Scientist: This site asks a binder to satisfy the backbone hydrogen bonds of a strand while covering a mix of greasy and polar side chains on nearby helices. The target is a Bet v I/Major latex protein domain-containing protein from Bacillota, and the binder is a 78-residue minibinder.

Target: MINSNNTTLLNVKLNSTEKKITNIEHVNCIMSVSYRIKDDKVMLWFQTSCKEGNNVIFEMECEYKCSIEEYDDEKEKIMNLVSNVSPKVEELVALFTSQMLVDA

Starting binder: MEQVERFLGVTTRIRREINDDGVEVYRFRFLDADGNLLDEQEAPVEPGDRAMAFFFVEDPDGDDPTVLATVYWRLPPR

Predicted complex (target, then binder):
């Protein structure tokens, strides 16, 4: 139901610890999201952190604006929306981590 | 090993474990600021060791509902 073309990235804030990734297979990422509905839009705020072991590599915050259509169940709508948008945040993480490797 | 994230006054603890049915899952525990358990969910392990859980929390001040969706994943190997 939600078309990815109705989603706009508004801003990104990245705070790097300047640490390099030594073994990418040991990097774990967590993102958390909150939302607010205004008129016919949903604002999504994502907070993401990526760690190698206990070492934080970076933290990232980003905001998306999403157009929504009619819905009967707000929770179901938001769950679907987040499920469709979170892969975009994961793509940003993949991009940034690719530039933080200890490269030979 | 247990992963921990703090967001909007909620602490999320994520642990890979074997459930009562013998199945490997990620267990999400959502805790308040005092360490009290607010909710607990298990999620299937998806490709990339990805797991997602939704916990709808209302603003402590009572104004707007918010969702705490937590996504955990590991980066793919090079």
């Amino acid at each position: 139901m939600i078309n990815s073309n109705n989603t706009t990235l508004l801003n990104v804030k990245l705070n790097s610890t300047e640490k390099k990734i030594t073994n990418i297979e040991h990097v774990n990422c967590i993102m958390s999201v909150s939302y607010r509905i205004k008129d016919d839009k949903v604002m999504l705020w994502f907070q993401t952190s990526c760690k190698e072991g206990n070492n934080v590599i970076f933290e990232m915050e980003c905001e998306y604006k999403c157009s929504i259509e009619e819905y009967d169940d707000e929770k179901e709508k938001i769950m679907n929306l987040v499920s469709n948008v979170s892969p975009k945040v994961e793509e940003l993480v993949a991009l940034f981590t690719s530039q933080m490797l200890v490269d030979a | 090993m247990e992963q921990v994230e703090r967001f909007l006054g909620v602490t999320t603890r994520i642990r890979r474990e074997i459930n009562d049915d013998g199945v490997e899952v990620y267990r999400f525990r959502f805790l308040d600021a005092d360490g009290n358990l607010l909710d607990e969910q298990e999620a299937p392990v998806e490709p990339g060791d990805r797991a997602m859980a939704f916990f709808f929390v209302e603003d402590p001040d009572g104004d707007d509902p918010t969702v705490l969706a937590t996504v955990y994943w590991r980066l793919p190997p090079r």

Colleague: Everything said here about binding, structures and outcomes alike, is computed rather than measured. Mutations are always in the binder, and each design is built on and compared with the best so far, the reference.

Scientist: Where does F54I with V71P stand relative to the starting reference?

Colleague: Far behind, the predictions say. F54 rests against the target's M79 and V82, and V71 pairs its backbone with target M31. The mutant cannot be placed reliably, so its contacts are unknown. Proline lacks an amide hydrogen and may disrupt the pairing, though either mutation could contribute.

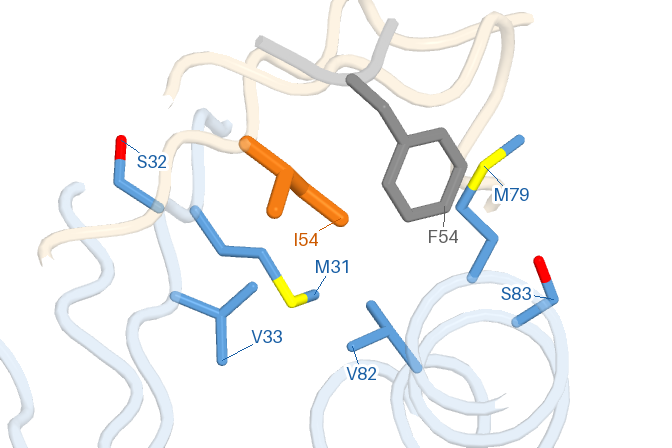
F54I overlaid on the earlier pose, with the old side chain gray, the new one orange and target residues, including M79 and V82, blue. These views use one predicted model apiece and draw its polar contacts as dashes; the description keeps to bonds found in a majority of the models.

Scientist: Can Y72V with L75F be regarded as beneficial?

Colleague: No, the pair is predicted to be inconsequential. Y72 hydrogen-bonds to target N28, whereas valine only grazes the target's C29 and I30. F75 keeps leucine's contacts with target I24, V27, C29 and T97, suggesting that a ring can fit there.

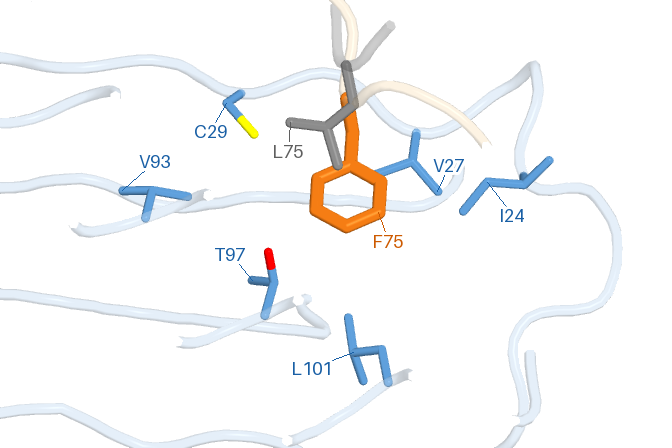
L75F among target I24, V27, C29 and T97.

Scientist: Will D64E with T66K let the binder engage more strongly?

Colleague: Yes, more strongly in the model, and both are carried forward. D64 has no lasting contact, but the longer glutamate reaches target R36, plausibly suiting its positive charge. K66, like threonine, only brushes target Y35. Packing also grows at binder V67, A69 and W73, and neither mutation can be credited alone.

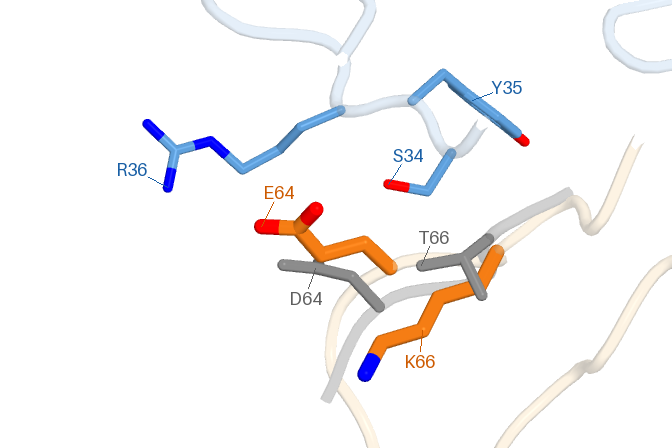
D64E and T66K beside target S34, Y35 and R36.

Scientist: Where does R50H with R78V stand?

Colleague: Behind the reference in predicted binding. R50 hydrogen-bonds to target S86 and forms a salt bridge with target E90. The shorter, mostly neutral histidine manages only a hydrogen bond to that glutamate, which may explain the decline. Position 78 touches target L101 either way.

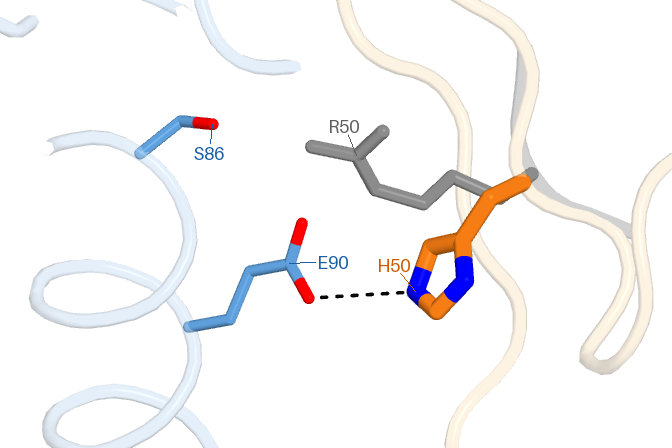
R50H near target S86 and E90.

Scientist: Is E5F with W73F beneficial?

Colleague: No, it is computed to be detrimental. F5 gives up glutamate's hydrogen bonds to target Q47 and S49 and lies against target C29, I30 and K51. F73 retains most of tryptophan's contacts but loses target I30. Both the missing polar bonds and the smaller ring could matter.

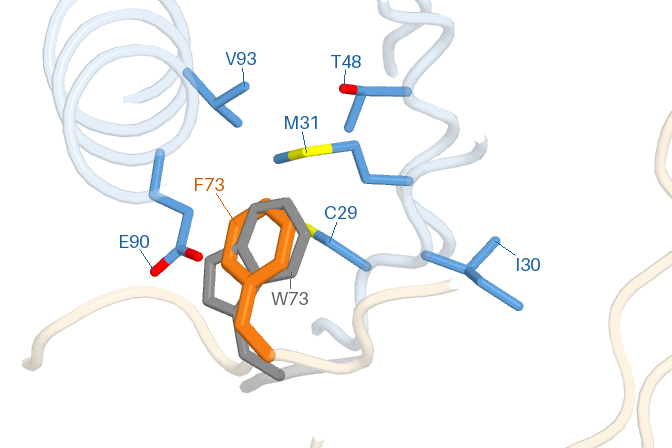
W73F among target C29, I30, M31, E90 and V93.

Scientist: Will R6Q with F56L strengthen engagement?

Colleague: No, weaker binding is expected. Position 6 keeps its backbone hydrogen bond to target Q47. F56 nestles against the target's Y35, K75 and M79, while leucine finds no stable partner, perhaps because it lacks the ring's reach.

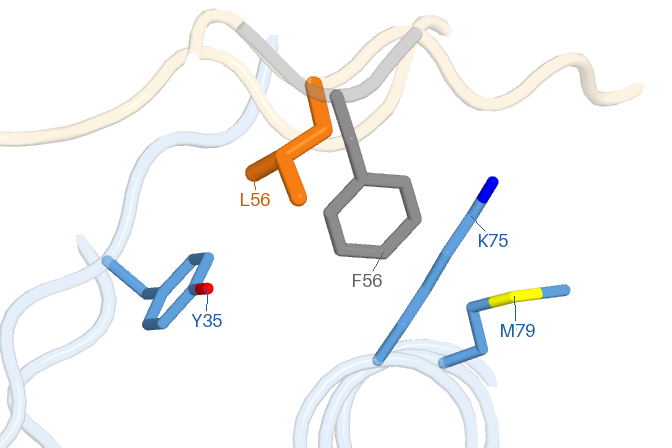
F56L near target Y35, K75 and M79.

Scientist: How does F7I with R50M compare with the reference?

Colleague: It is predicted to fall far behind. F7 spans target S32, V33, S34, W45 and Q47, of which isoleucine retains only S32. M50 touches target E90 but cannot replace arginine's salt bridge or hydrogen bond. Binder E5 also loses its hydrogen bonds, so the damage may be distributed.

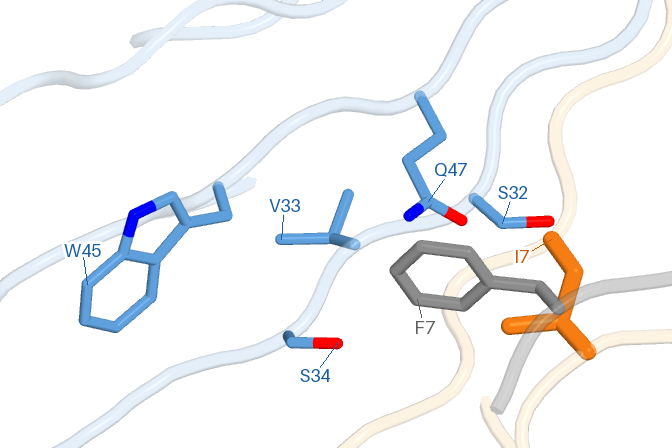
F7I beside target S32, V33, S34, W45 and Q47.

Scientist: Can R50S with A69I be considered helpful?

Colleague: No, it is detrimental in the model. Serine loses arginine's links to target S86 and E90. A69 sits against target V33 and pairs with its backbone, whereas isoleucine merely skims it. The branched side chain may crowd the strands apart.

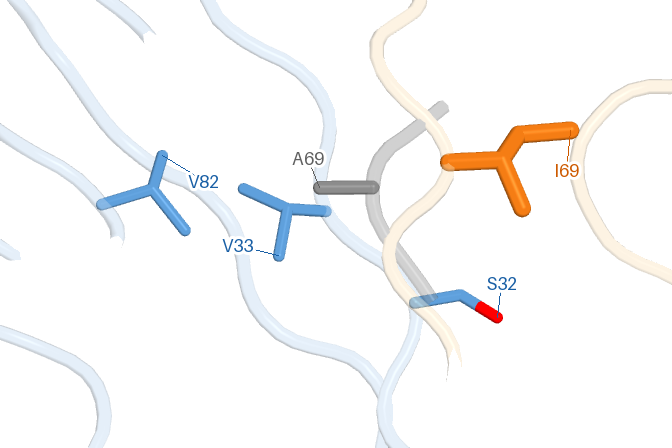
A69I near target S32, V33 and V82.

Scientist: Will F54I with L75F make the binder hold more strongly?

Colleague: No, much less strongly by prediction. I54 keeps target M79 but loses V82. F75 gains target A94 and loses I24 and C29. L75F is tolerated alongside Y72V, which casts suspicion on the smaller side chain at 54, but the backgrounds differ and neither mutation is isolated.

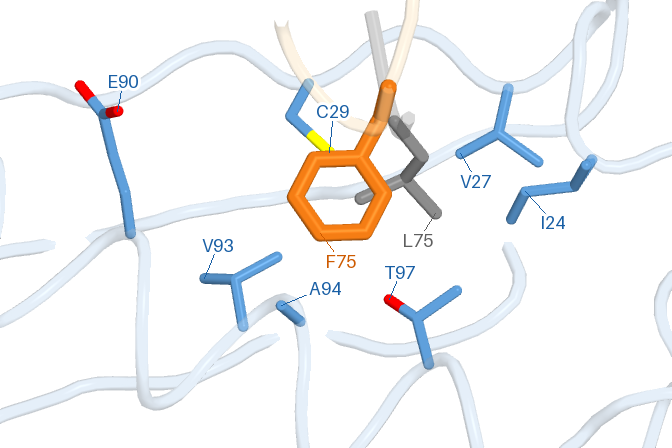
L75F among target I24, V27, C29, A94 and T97.

Scientist: Where does R6Q with F56N stand?

Colleague: Far behind, as modelled. Q6 again keeps the backbone bond, while N56 touches target K75 but loses Y35 and M79. Only position 56 distinguishes this design from R6Q with F56L, so asparagine fares worse than leucine, probably because a polar amide suits this greasy patch poorly.

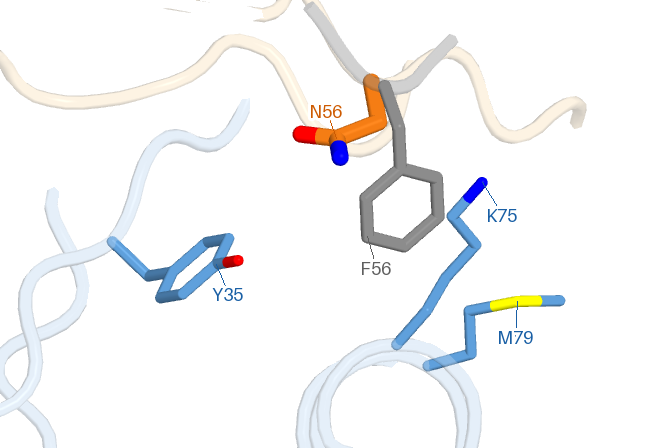
F56N near target Y35, K75 and M79.

Scientist: Is V4Y with F7G beneficial?

Colleague: No, it is predicted to be highly detrimental. Y4 settles against target I30, which valine hardly reaches, but glycine gives up all of F7's packing. Binder E5 again loses its hydrogen bonds, suggesting that the ring helps position this strand.

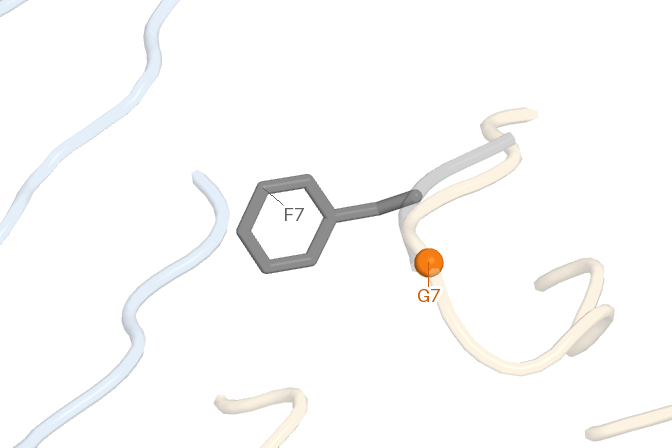
F7G with the old binder overlaid on the new pose, and no target residue close enough to draw.

Scientist: Will F7L with W73V give stronger engagement?

Colleague: No, the computed engagement is weaker. L7 keeps target S32, V33 and Q47 but loses S34 and W45. V73 only grazes target N28 and C29, without tryptophan's backbone bond or its reach to target E90 and V93. Both replacements seem too small for these surfaces.

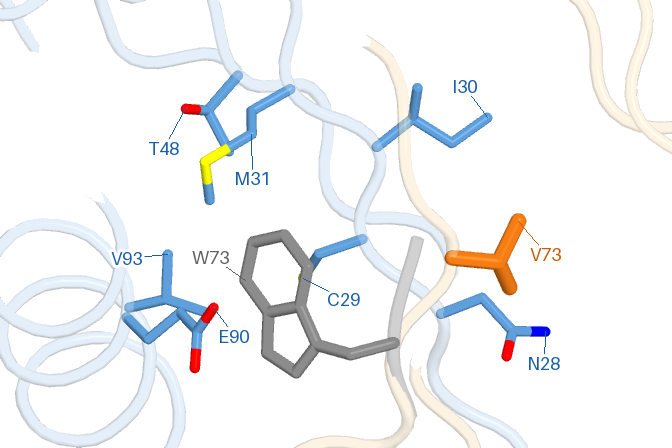
W73V among target N28, C29, M31, E90 and V93.

Scientist: Where does Q3F with V67F stand?

Colleague: Ahead in predicted binding, so it becomes the reference. The mutated side chains do not explain why: F3 keeps target N28 but loses I30, and F67 trades valine's packing against target S34 and Y35 for glancing contacts. The gain may be indirect, since binder K66 and L68 now pair their backbones with target Y35 and V33.

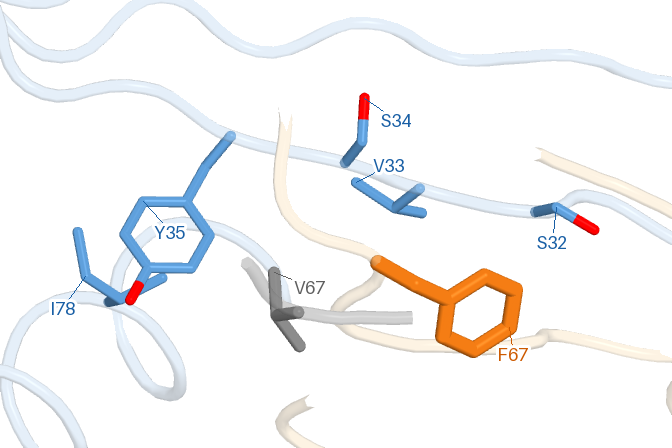
V67F beside target S32, V33, S34 and Y35.

Scientist: Can V71L with W73F be regarded as beneficial?

Colleague: No, the prediction is that it is detrimental. Both positions keep their backbone bonds, and L71 adds contact with target E90. However, F73 loses target T48, and binder R50 loses its hydrogen bond to target S86. Leucine may intrude on the arginine, or the smaller ring may fit less well.

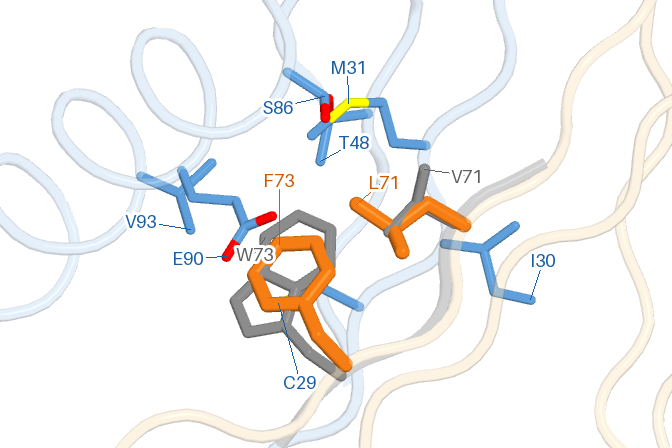
W73F and V71L near target M31, T48, S86 and E90.

Scientist: Will L75V with P76E let it engage more strongly?

Colleague: No, less strongly in the model. V75 keeps the backbone bond to target V27 but no longer reaches C29. P76 lightly touches target I24 and A94, while glutamate has no consistent contact. Shorter reach and a more flexible loop are both plausible costs.

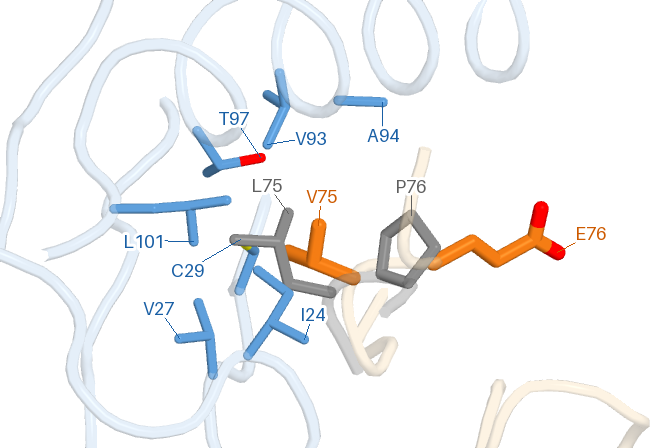
L75V and P76E near target I24, V27, C29 and A94.

Scientist: How does V71I with Y72I compare?

Colleague: It is predicted to be ahead, and both are kept. I71 preserves valine's packing and backbone bond with target M31. I72 exchanges tyrosine's hydrogen bond to target N28 for nonpolar contact with target I30. Isoleucine favors strands, which may help, but the contributions cannot be separated.

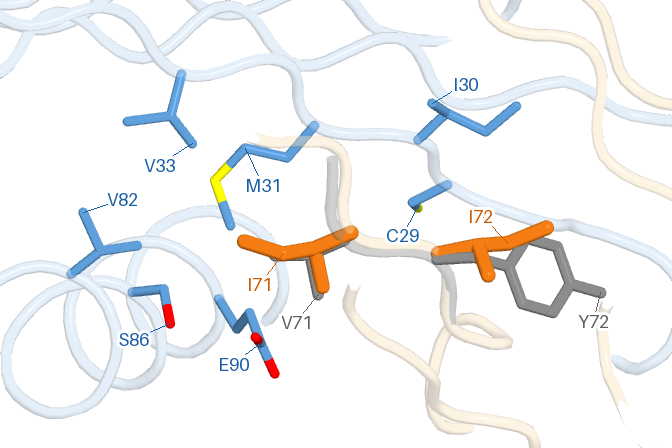
V71I and Y72I beside target C29, I30 and M31.

Scientist: Which design is best overall?

Colleague: The one carrying Q3F, D64E, T66K, V67F, V71I and Y72I. It is predicted to bind far better than the start, with a confidently modelled interface.

Final binder: MEFVERFLGVTTRIRREINDDGVEVYRFRFLDADGNLLDEQEAPVEPGDRAMAFFFVEDPDGDEPKFLATIIWRLPPR

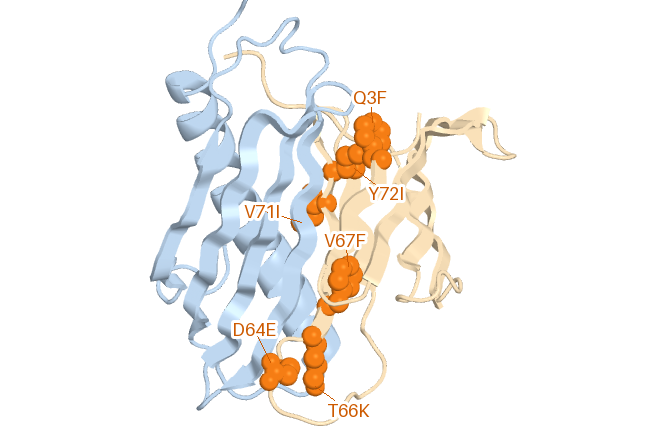
The final complex, with the target pale blue, the binder pale orange and side chains that differ from the start as orange spheres.

Scientist: What does this target want from a binder?

Colleague: The predictions favor extended backbone pairing, with binder positions 66, 68, 69, 71, 73 and 75 running along the target from Y35 to V27. That stretch does well with small alanine at 69, isoleucines at 71 and 72, broad tryptophan at 73 and leucine at 75, where phenylalanine is tolerated in one background. E64 with K66, and F3 with F67, are favored as pairs.

Around that strand, the predictions favor phenylalanine at 7 over the target's sheet, phenylalanines at 54 and 56 against the helix bearing target M79, and arginine at 50 to meet target S86 and E90. Because mutations come in pairs, these individual preferences are inferences. They argue against shrinking the aromatics at 7, 54, 56 and 73, making 56 polar, removing the charge at 50, adding bulk at 69 or putting proline in the pairing strand.